Researcher: Arg113 is the residue I notice first on this target, a barstar family protein from unclassified Streptomyces. It puts a positive charge on a strand lined with leucines and valines. The binder facing it is a 65-residue minibinder, and these are the starting sequences.
Target: MVDRLPVDEVAPESGLLYVARLDGRRMGDRDGVFARFQEELRLPDYFGWNWDALIDCLRDLRWLGAERCLLVVEHAEALLADHPGERAELLETLERLSAGSAGGAGRGRVPLRVVLLAD
Starting binder, our first template: SKKEEAKEVAKELKKYIKKILEFYEKGLVPKLDWEEIEEKLGEFKTALIRLGVKNVPIFGVKPPQ

Co-folded model of the target and the binder:
């Protein structure tokens, strides 16, 4: 019987696509952002819970074991809604990292694509 | 109108992404075809750009020309 597999056994080991689902309503401040990214992207134990550390992790992603990463932010209007400077910086960073995933420093990095969904 | 059409395209994008999320949660990740996903996202991005959307919410995907 092979009606389903645990997510842990399927997603990272296949070498295909890793999909991360982030709920913007749980990301209203930086602690929420760090917690959601850590959980959904399985950030490594050395993640330092600051913006620079998050960006370094997002530039890497090799621990996922996938060839590509799709990051979906749901309820994106709630993401850092009361912190517009941090919101703008995060979104600009995600766009920059996604645009540059094919080249640059950090060889062997997993290409990143981002979709923001609003209600 | 272009504004109404843009809302419909955004609704279809959301539906498409929801299907991917459901497929992934069912443990069918190896059956997801990245090339098909990227091509479809490019079509959505192109449509939204043509309809005048300023901040298209799709990063890293090049719109087809």
């Amino acid at each position: 019987m092979v009606d389903r597999l645990p997510v842990d056994e399927v997603a990272p080991e296949s070498g295909l696509l890793y999909v991360a689902r982030l709920d913007g309503r749980r990301m209203g401040d930086r602690d929420g952002v760090f917690a959601r990214f850590q959980e959904e992207l399985r950030l490594p134990d050395y993640f330092g819970w600051n913006w620079d550390a998050l960006i370094d992790c997002l530039r890497d992603l090799r621990w996922l074991g996938a060839e590509r990463c799709l990051l979906v932010v749901e309820h994106a209007e709630a993401l850092l809604a009361d912190h517009p400077g941090e919101r703008a910086e995060l979104l600009e960073t995600l766009e920059r990292l996604s645009a540059g995933s094919a080249g640059g420093a950090g060889r062997g990095r997993v290409p990143l694509r981002v979709v923001l969904l609003a209600d | 109108s272009k504004k109404e059409e843009a809302k419909e395209v955004a609704k279809e994008l959301k539906k498409y992404i929801k299907k991917i999320l459901e497929f992934y949660e069912k443990g069918l990740v190896p059956k997801l075809d990245w090339e098909e996903i990227e091509e479809k996202l490019g079509e959505f991005k192109t449509a939204l750009i043509r309809l005048g959307v300023k901040n298209v919410p799709i990063f890293g995907v090049k719109p087809p020309q």

Modeller: One caution first: every pose here, and every verdict of better, worse or equal, is a computed estimate, not a measurement. In the starting pose, the binder's Glu38 forms a salt bridge with Arg113. Helix 1 and a short strand of the binder cover much of the greasy surface.

Researcher: Tell me what Trp34Phe does to affinity for the target.

Modeller: The prediction is that it raises it, so Phe34 joins the template. Residue 34 is on the binder's helix 2. Trp34 packs against the target's Leu17 and Arg68, and Phe34 keeps both contacts. The smaller aromatic ring perhaps fits better there, though the contact list itself doesn't show why.

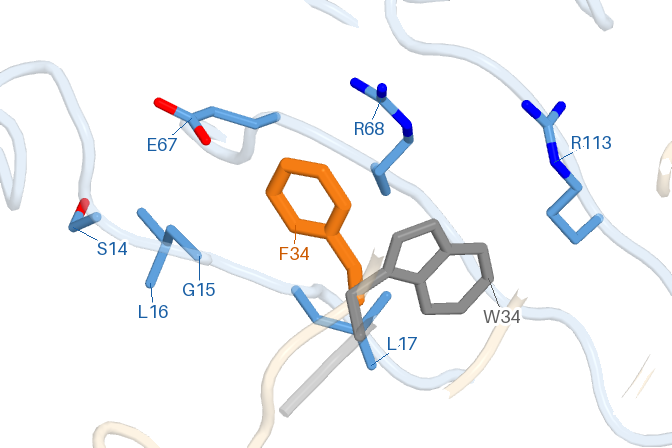
Trp34Phe, with the old side chain gray, the new one orange and target residues Leu17, Arg68 and Arg113 among those in blue. Each close-up shows one of several predicted models, with close polar atoms joined by dashes; the text follows the consensus of the predictions, so the two can differ.

Researcher: Compared with the template, does the Pro57Lys mutant improve binding to the target?

Modeller: No, predicted binding is on a par, and the template keeps Pro57. This residue is on the binder's strand, paired backbone to backbone with the target's Leu116 and packed against it. Lys57 retains both contacts. That probably explains the small effect: the pairing doesn't depend on the side chain.

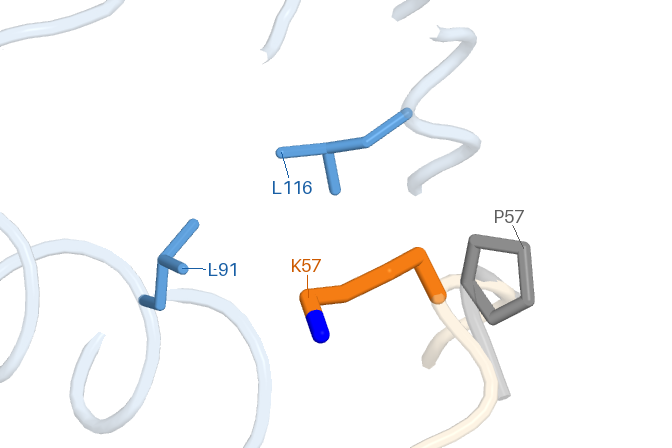
Pro57Lys, drawn with target residues Leu91 and Leu116.

Researcher: In which direction does Lys14Leu push binding?

Modeller: Downward, and by a large margin in the model, so Lys14 stays. On helix 1, Lys14 lies against the target's Leu117, hydrogen-bonds to the backbone of Ala118 and forms a salt bridge with Asp119. Leucine can make neither polar contact. The mutant's pose is too uncertain to read, so whether that loss accounts for the whole drop remains open.

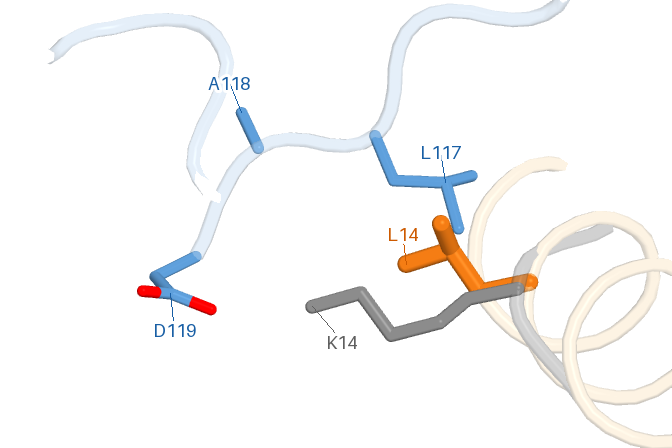
Lys14Leu, laid onto the template's pose, with target residues Leu117, Ala118 and Asp119.

Researcher: Does the triple mutant Glu38Asp, Pro57Leu and Phe59Leu sacrifice binding strength?

Modeller: Yes, much of it is sacrificed in the prediction, and none of the three is kept. In the template, Glu38 on helix 2 bridges the target's Arg68 and Arg113; the shorter Asp38 reaches only Arg113. Leu57 and Leu59 keep the contacts of the residues they replace. The pose also shifts, and Lys14 loses its salt bridge with Asp119. The swaps come together, so none can be singled out.

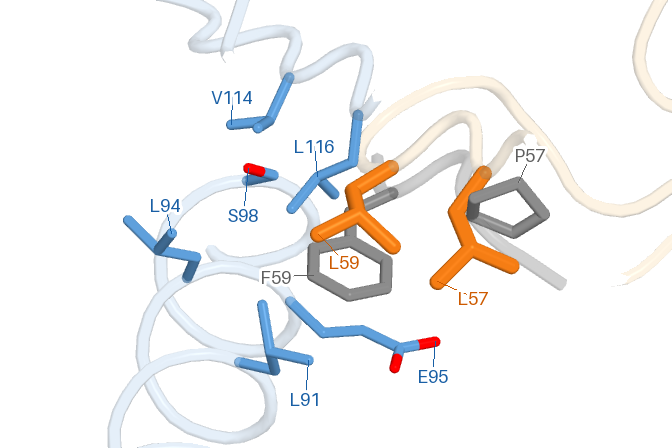
Phe59Leu and Pro57Leu, with target residues Leu94, Glu95, Val114 and Leu116 among those drawn.

Researcher: Up, down, or flat: how does the Leu41Gln mutant affect binding?

Modeller: Down, by a wide predicted margin; Leu41 stays. It sits on helix 2 and packs against the target's Val115. Gln41 brings a polar group to a greasy contact, which is a likely reason for the fall. The model settles on no reliable pose for the mutant.

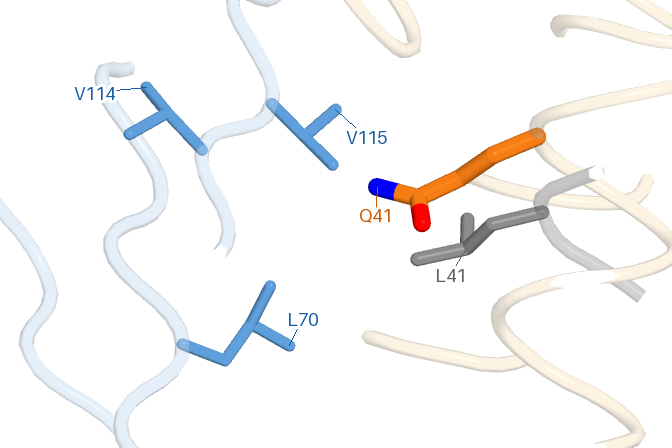
Leu41Gln, laid onto the template's pose, with target residues Leu70, Val114 and Val115.

Researcher: What do Leu21Tyr, Glu38Met and Ile58Ser together do to affinity?

Modeller: They are predicted to lower it severely, and the template is unchanged. Leu21, on helix 1, packs against the target's Arg21 and Val72. Glu38 holds Arg68 and Arg113, while Ile58, on the strand, only grazes Val114. Met38 can't form salt bridges, but the three effects can't be separated, and the new contacts can't be read with confidence.

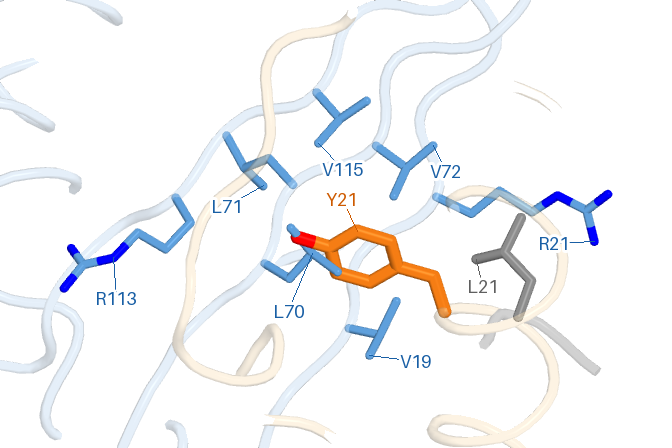
Leu21Tyr, laid onto the template's pose, with target residues Arg21, Val72 and Val115 among those drawn.

Researcher: Against the template, does binding improve with Leu13Pro, Leu41Met and Val61Lys?

Modeller: No, the model has it declining sharply, so all three are dropped. Leu13 and Leu41 both pack against the target's Val115, from different helices, and Val61, in a loop, rests on Arg113. Proline tends to disrupt helices, and Lys61 would put a positive charge near Arg113. Either could hurt, but the mutant's pose is unreliable and the blame can't be divided.

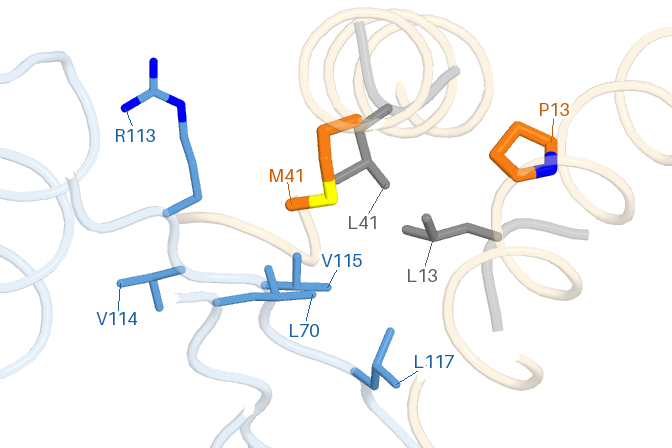
Leu41Met and Leu13Pro, with target residues Arg113, Val115 and Leu117 among those drawn.

Researcher: Which way do Leu32Gln, Ile58Leu and Lys62Ala push binding?

Modeller: Downward, and far, by the model's estimate; the template stands. Leu32, in a loop, makes only a marginal contact with the target's Leu17, and Gln32 makes none that lasts. Residue 62 touches nothing before or after. Leu58 gains packing on Val115, while Leu13 and Leu41 both lose theirs. That trade may matter, but no swap is isolated.

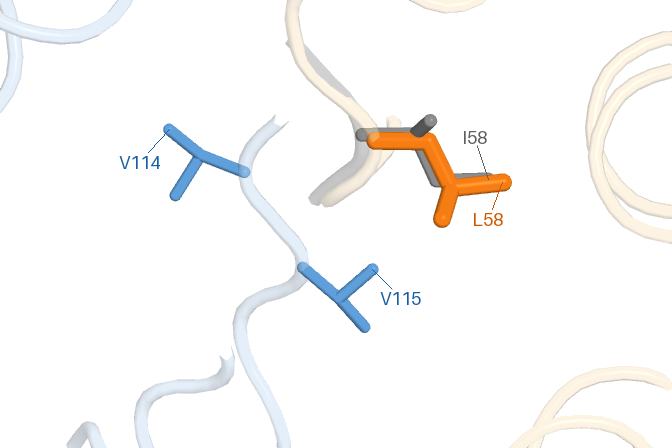
Ile58Leu, with target residues Val114 and Val115.

Researcher: Does Phe59Asp sacrifice binding strength?

Modeller: Yes, a great deal of the predicted strength goes, and Phe59 stays. From the binder's strand, its ring packs against the target's Leu94, Glu95, Val114 and Leu116. Asp59 keeps the backbone pairing with Val114 but loses all of that packing. A negative charge in a largely greasy spot, close to Glu95, is a plausible cause.

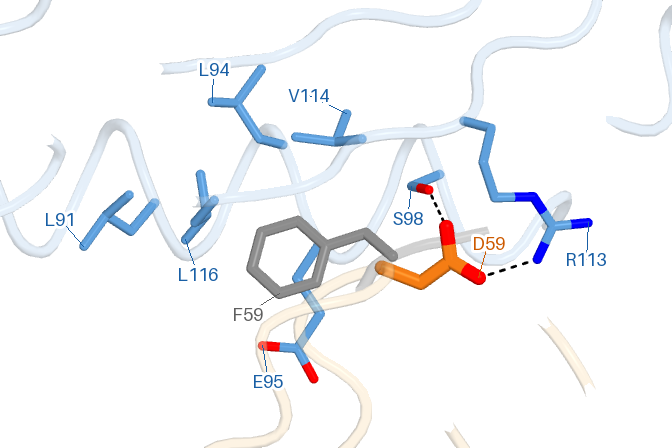
Phe59Asp, with target residues Leu94, Glu95, Val114 and Leu116 among those drawn.

Researcher: Up, down, or flat for Ile17His, Pro57Trp and Phe59Ser combined?

Modeller: Down, again by a large predicted margin, with nothing carried forward. Ile17, on helix 1, packs against the target's Val72, Val115 and Leu117. His17 is more polar, and Ser59 is too small to replace the phenylalanine ring. Both changes probably weaken greasy packing, but the pose is uncertain and the shares are unknown.

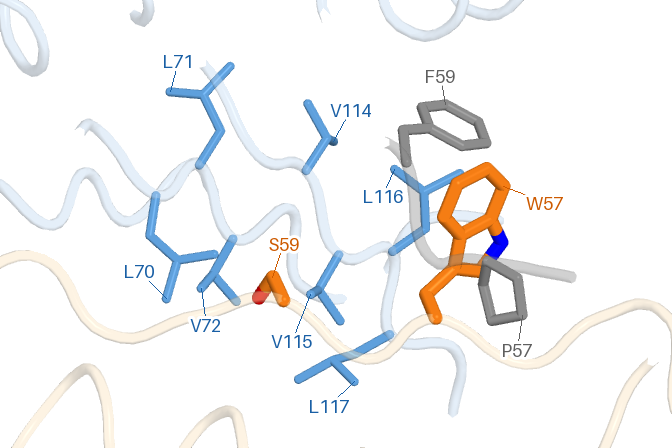
Phe59Ser and Pro57Trp, laid onto the template's pose, with target residues Val114, Leu116 and Leu117 among those drawn.

Researcher: What does Ile58Tyr alone do to affinity?

Modeller: It lowers it greatly, according to the prediction, so Ile58 remains. Ile58 scarcely meets the target's Val114, whereas Tyr58 packs on Glu95. The pose moves, though: Phe59 loses Leu94, Leu13 loses Val115 and Lys14 loses Leu117. The bulkier side chain may simply not fit without disturbing its neighbours.

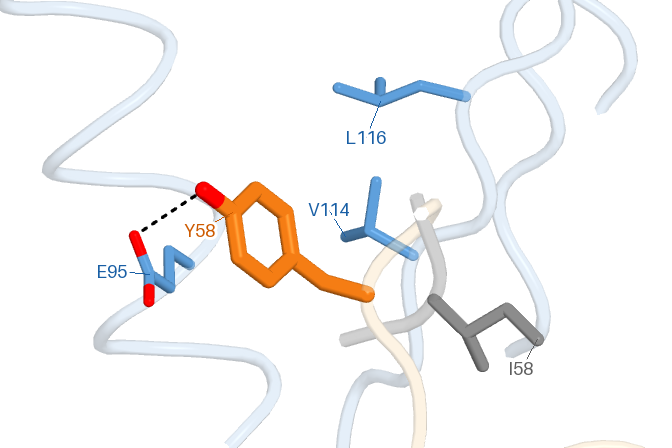
Ile58Tyr, with target residues Glu95, Val114 and Leu116.

Researcher: Has the Glu38Arg mutant improved on the template?

Modeller: No, binding is expected to be far weaker, and Glu38 stays. This swap puts a positive charge where a negative one bridges the target's Arg68 and Arg113. Repulsion between like charges is the likely reason, although the mutant has no trustworthy pose to confirm it.

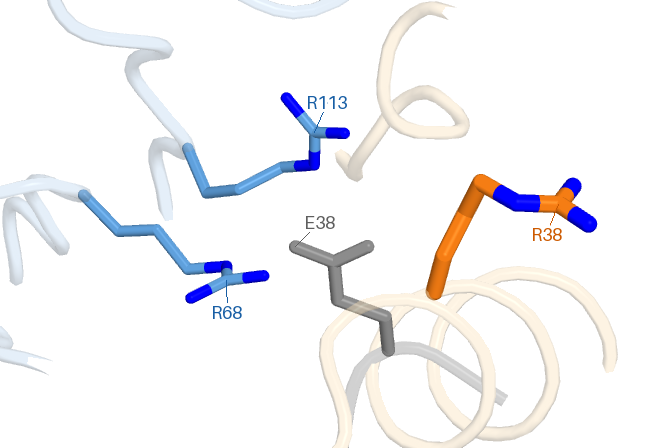
Glu38Arg, with target residues Arg68 and Arg113.

Researcher: And Glu38Ser, in which direction does that push binding?

Modeller: Nowhere, in the model: it holds level, and the template keeps Glu38. Ser38 gives up both salt bridges but hydrogen-bonds to the target's Arg113. A small, neutral, polar side chain seems tolerable beside the arginines, perhaps because it doesn't repel them.

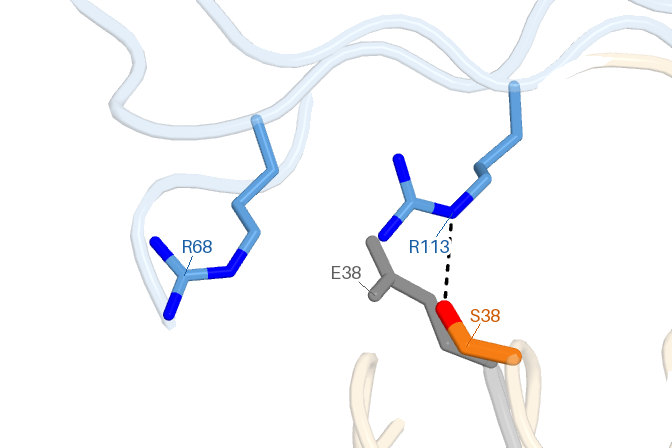
Glu38Ser, with target residues Arg68 and Arg113.

Researcher: Does combining Phe34Trp, Gly60Asn and Val61Tyr sacrifice strength?

Modeller: Yes, heavily, by prediction, and the template keeps Phe34, Gly60 and Val61. Trp34 holds the target's Leu17 and Arg68 and adds Arg113. Asn60 packs on Arg113 but loses the backbone hydrogen bond Gly60 makes to it, and Tyr61 leaves Arg113 for Ala99. The pose shifts as well, so the extra tryptophan contact doesn't rescue the trio, and no single culprit emerges.

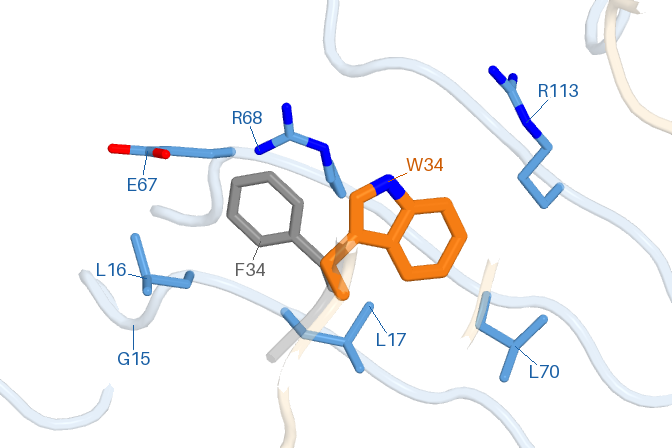
Phe34Trp, with target residues Leu17, Arg68 and Arg113 among those drawn.

Researcher: Up, down, or flat: Lys14Tyr?

Modeller: Flat, as far as the model can tell, and Lys14 is retained. Tyr14 still packs on the target's Leu117 but loses the polar contacts with Ala118 and Asp119. So those contacts don't look indispensable, and their loss alone can't explain the poor showing of Leu14.

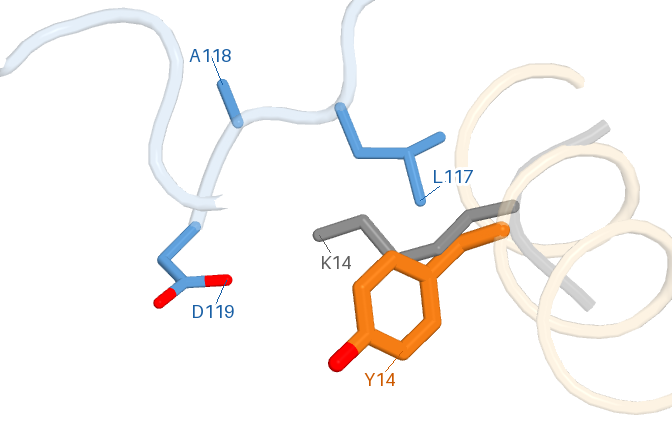
Lys14Tyr, with target residues Leu117, Ala118 and Asp119.

Researcher: What do Val29Tyr, Asn55Lys and Pro57Lys do together?

Modeller: They are predicted to raise affinity, and all three enter the template. Residue 29, in a loop, touches nothing before or after. Asn55 has no steady contact, but Lys55 pairs through its backbone with the target's Ala118, while its side chain hydrogen-bonds to the backbone of Asp119 and packs there. Lys57 keeps its place on Leu116. A positive lysine suits negative Asp119, even though Lys14 loses its own salt bridge there. Lys57 alone is neutral earlier, but Lys55 is never isolated, so its credit is only suggestive.

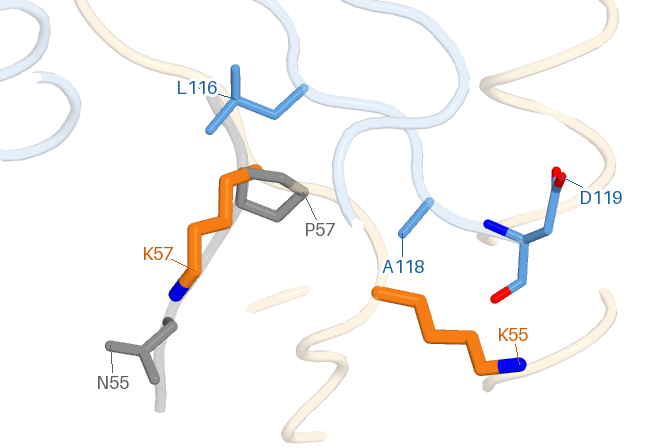
Pro57Lys and Asn55Lys, with target residues Leu116, Ala118 and Asp119.

Researcher: Set against this new template, does Tyr24Phe improve binding?

Modeller: No, a steep decline is predicted, and Tyr24 stays. On helix 1, Tyr24 packs on the target's Tyr18 and Val19 and hydrogen-bonds to the backbone of Val19. Phe24 packs on Leu17 and Val19 but has no hydroxyl, so the hydrogen bond goes. That loss is the likeliest reason.

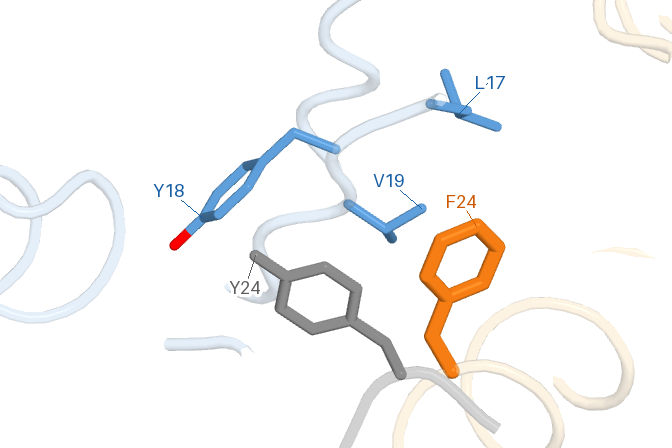
Tyr24Phe, with target residues Leu17, Tyr18 and Val19.

Researcher: Which design finishes ahead?

Modeller: The template carrying Phe34, Tyr29, Lys55 and Lys57, which is predicted to be far better than the start.
Final binder: SKKEEAKEVAKELKKYIKKILEFYEKGLYPKLDFEEIEEKLGEFKTALIRLGVKKVKIFGVKPPQ

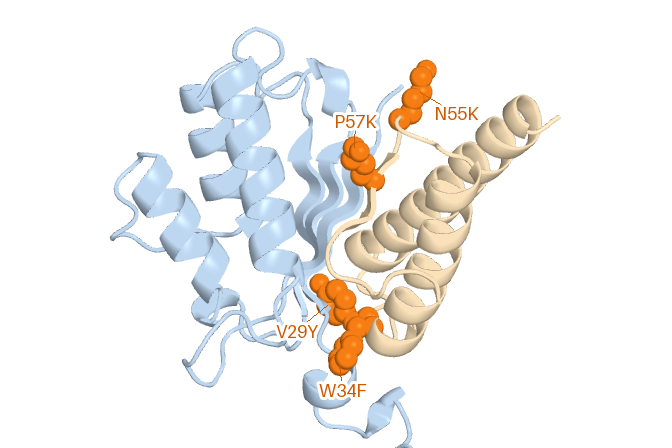
The whole final complex, target pale blue and binder pale orange, with the side chains that differ from the start as orange spheres.

Researcher: So what does this target want from a binder?

Modeller: The predictions favor a greasy core with polar edges. Leu13, Ile17, Leu21 and Leu41 cover the target's Val72, Val115 and Leu117. Glutamine at 41 fails alone; the other three change only in combinations, so keeping them non-polar is the cautious choice. Position 59 favors phenylalanine: aspartate fails alone, and leucine and serine fail in company. Ile58 is best left alone, since tyrosine there is costly by itself.

Around the target's arginines, position 38 accepts glutamate or serine but not arginine. Position 34 prefers phenylalanine to tryptophan, and Tyr24 should keep its hydroxyl. Position 14 takes lysine or tyrosine but not leucine, for reasons the contacts leave unclear. Near Asp119, a lysine at 55 looks promising though unproven alone, and position 57 tolerates proline or lysine. Gly60 and Val61 are never tested singly, so the advice there is only to change them with care.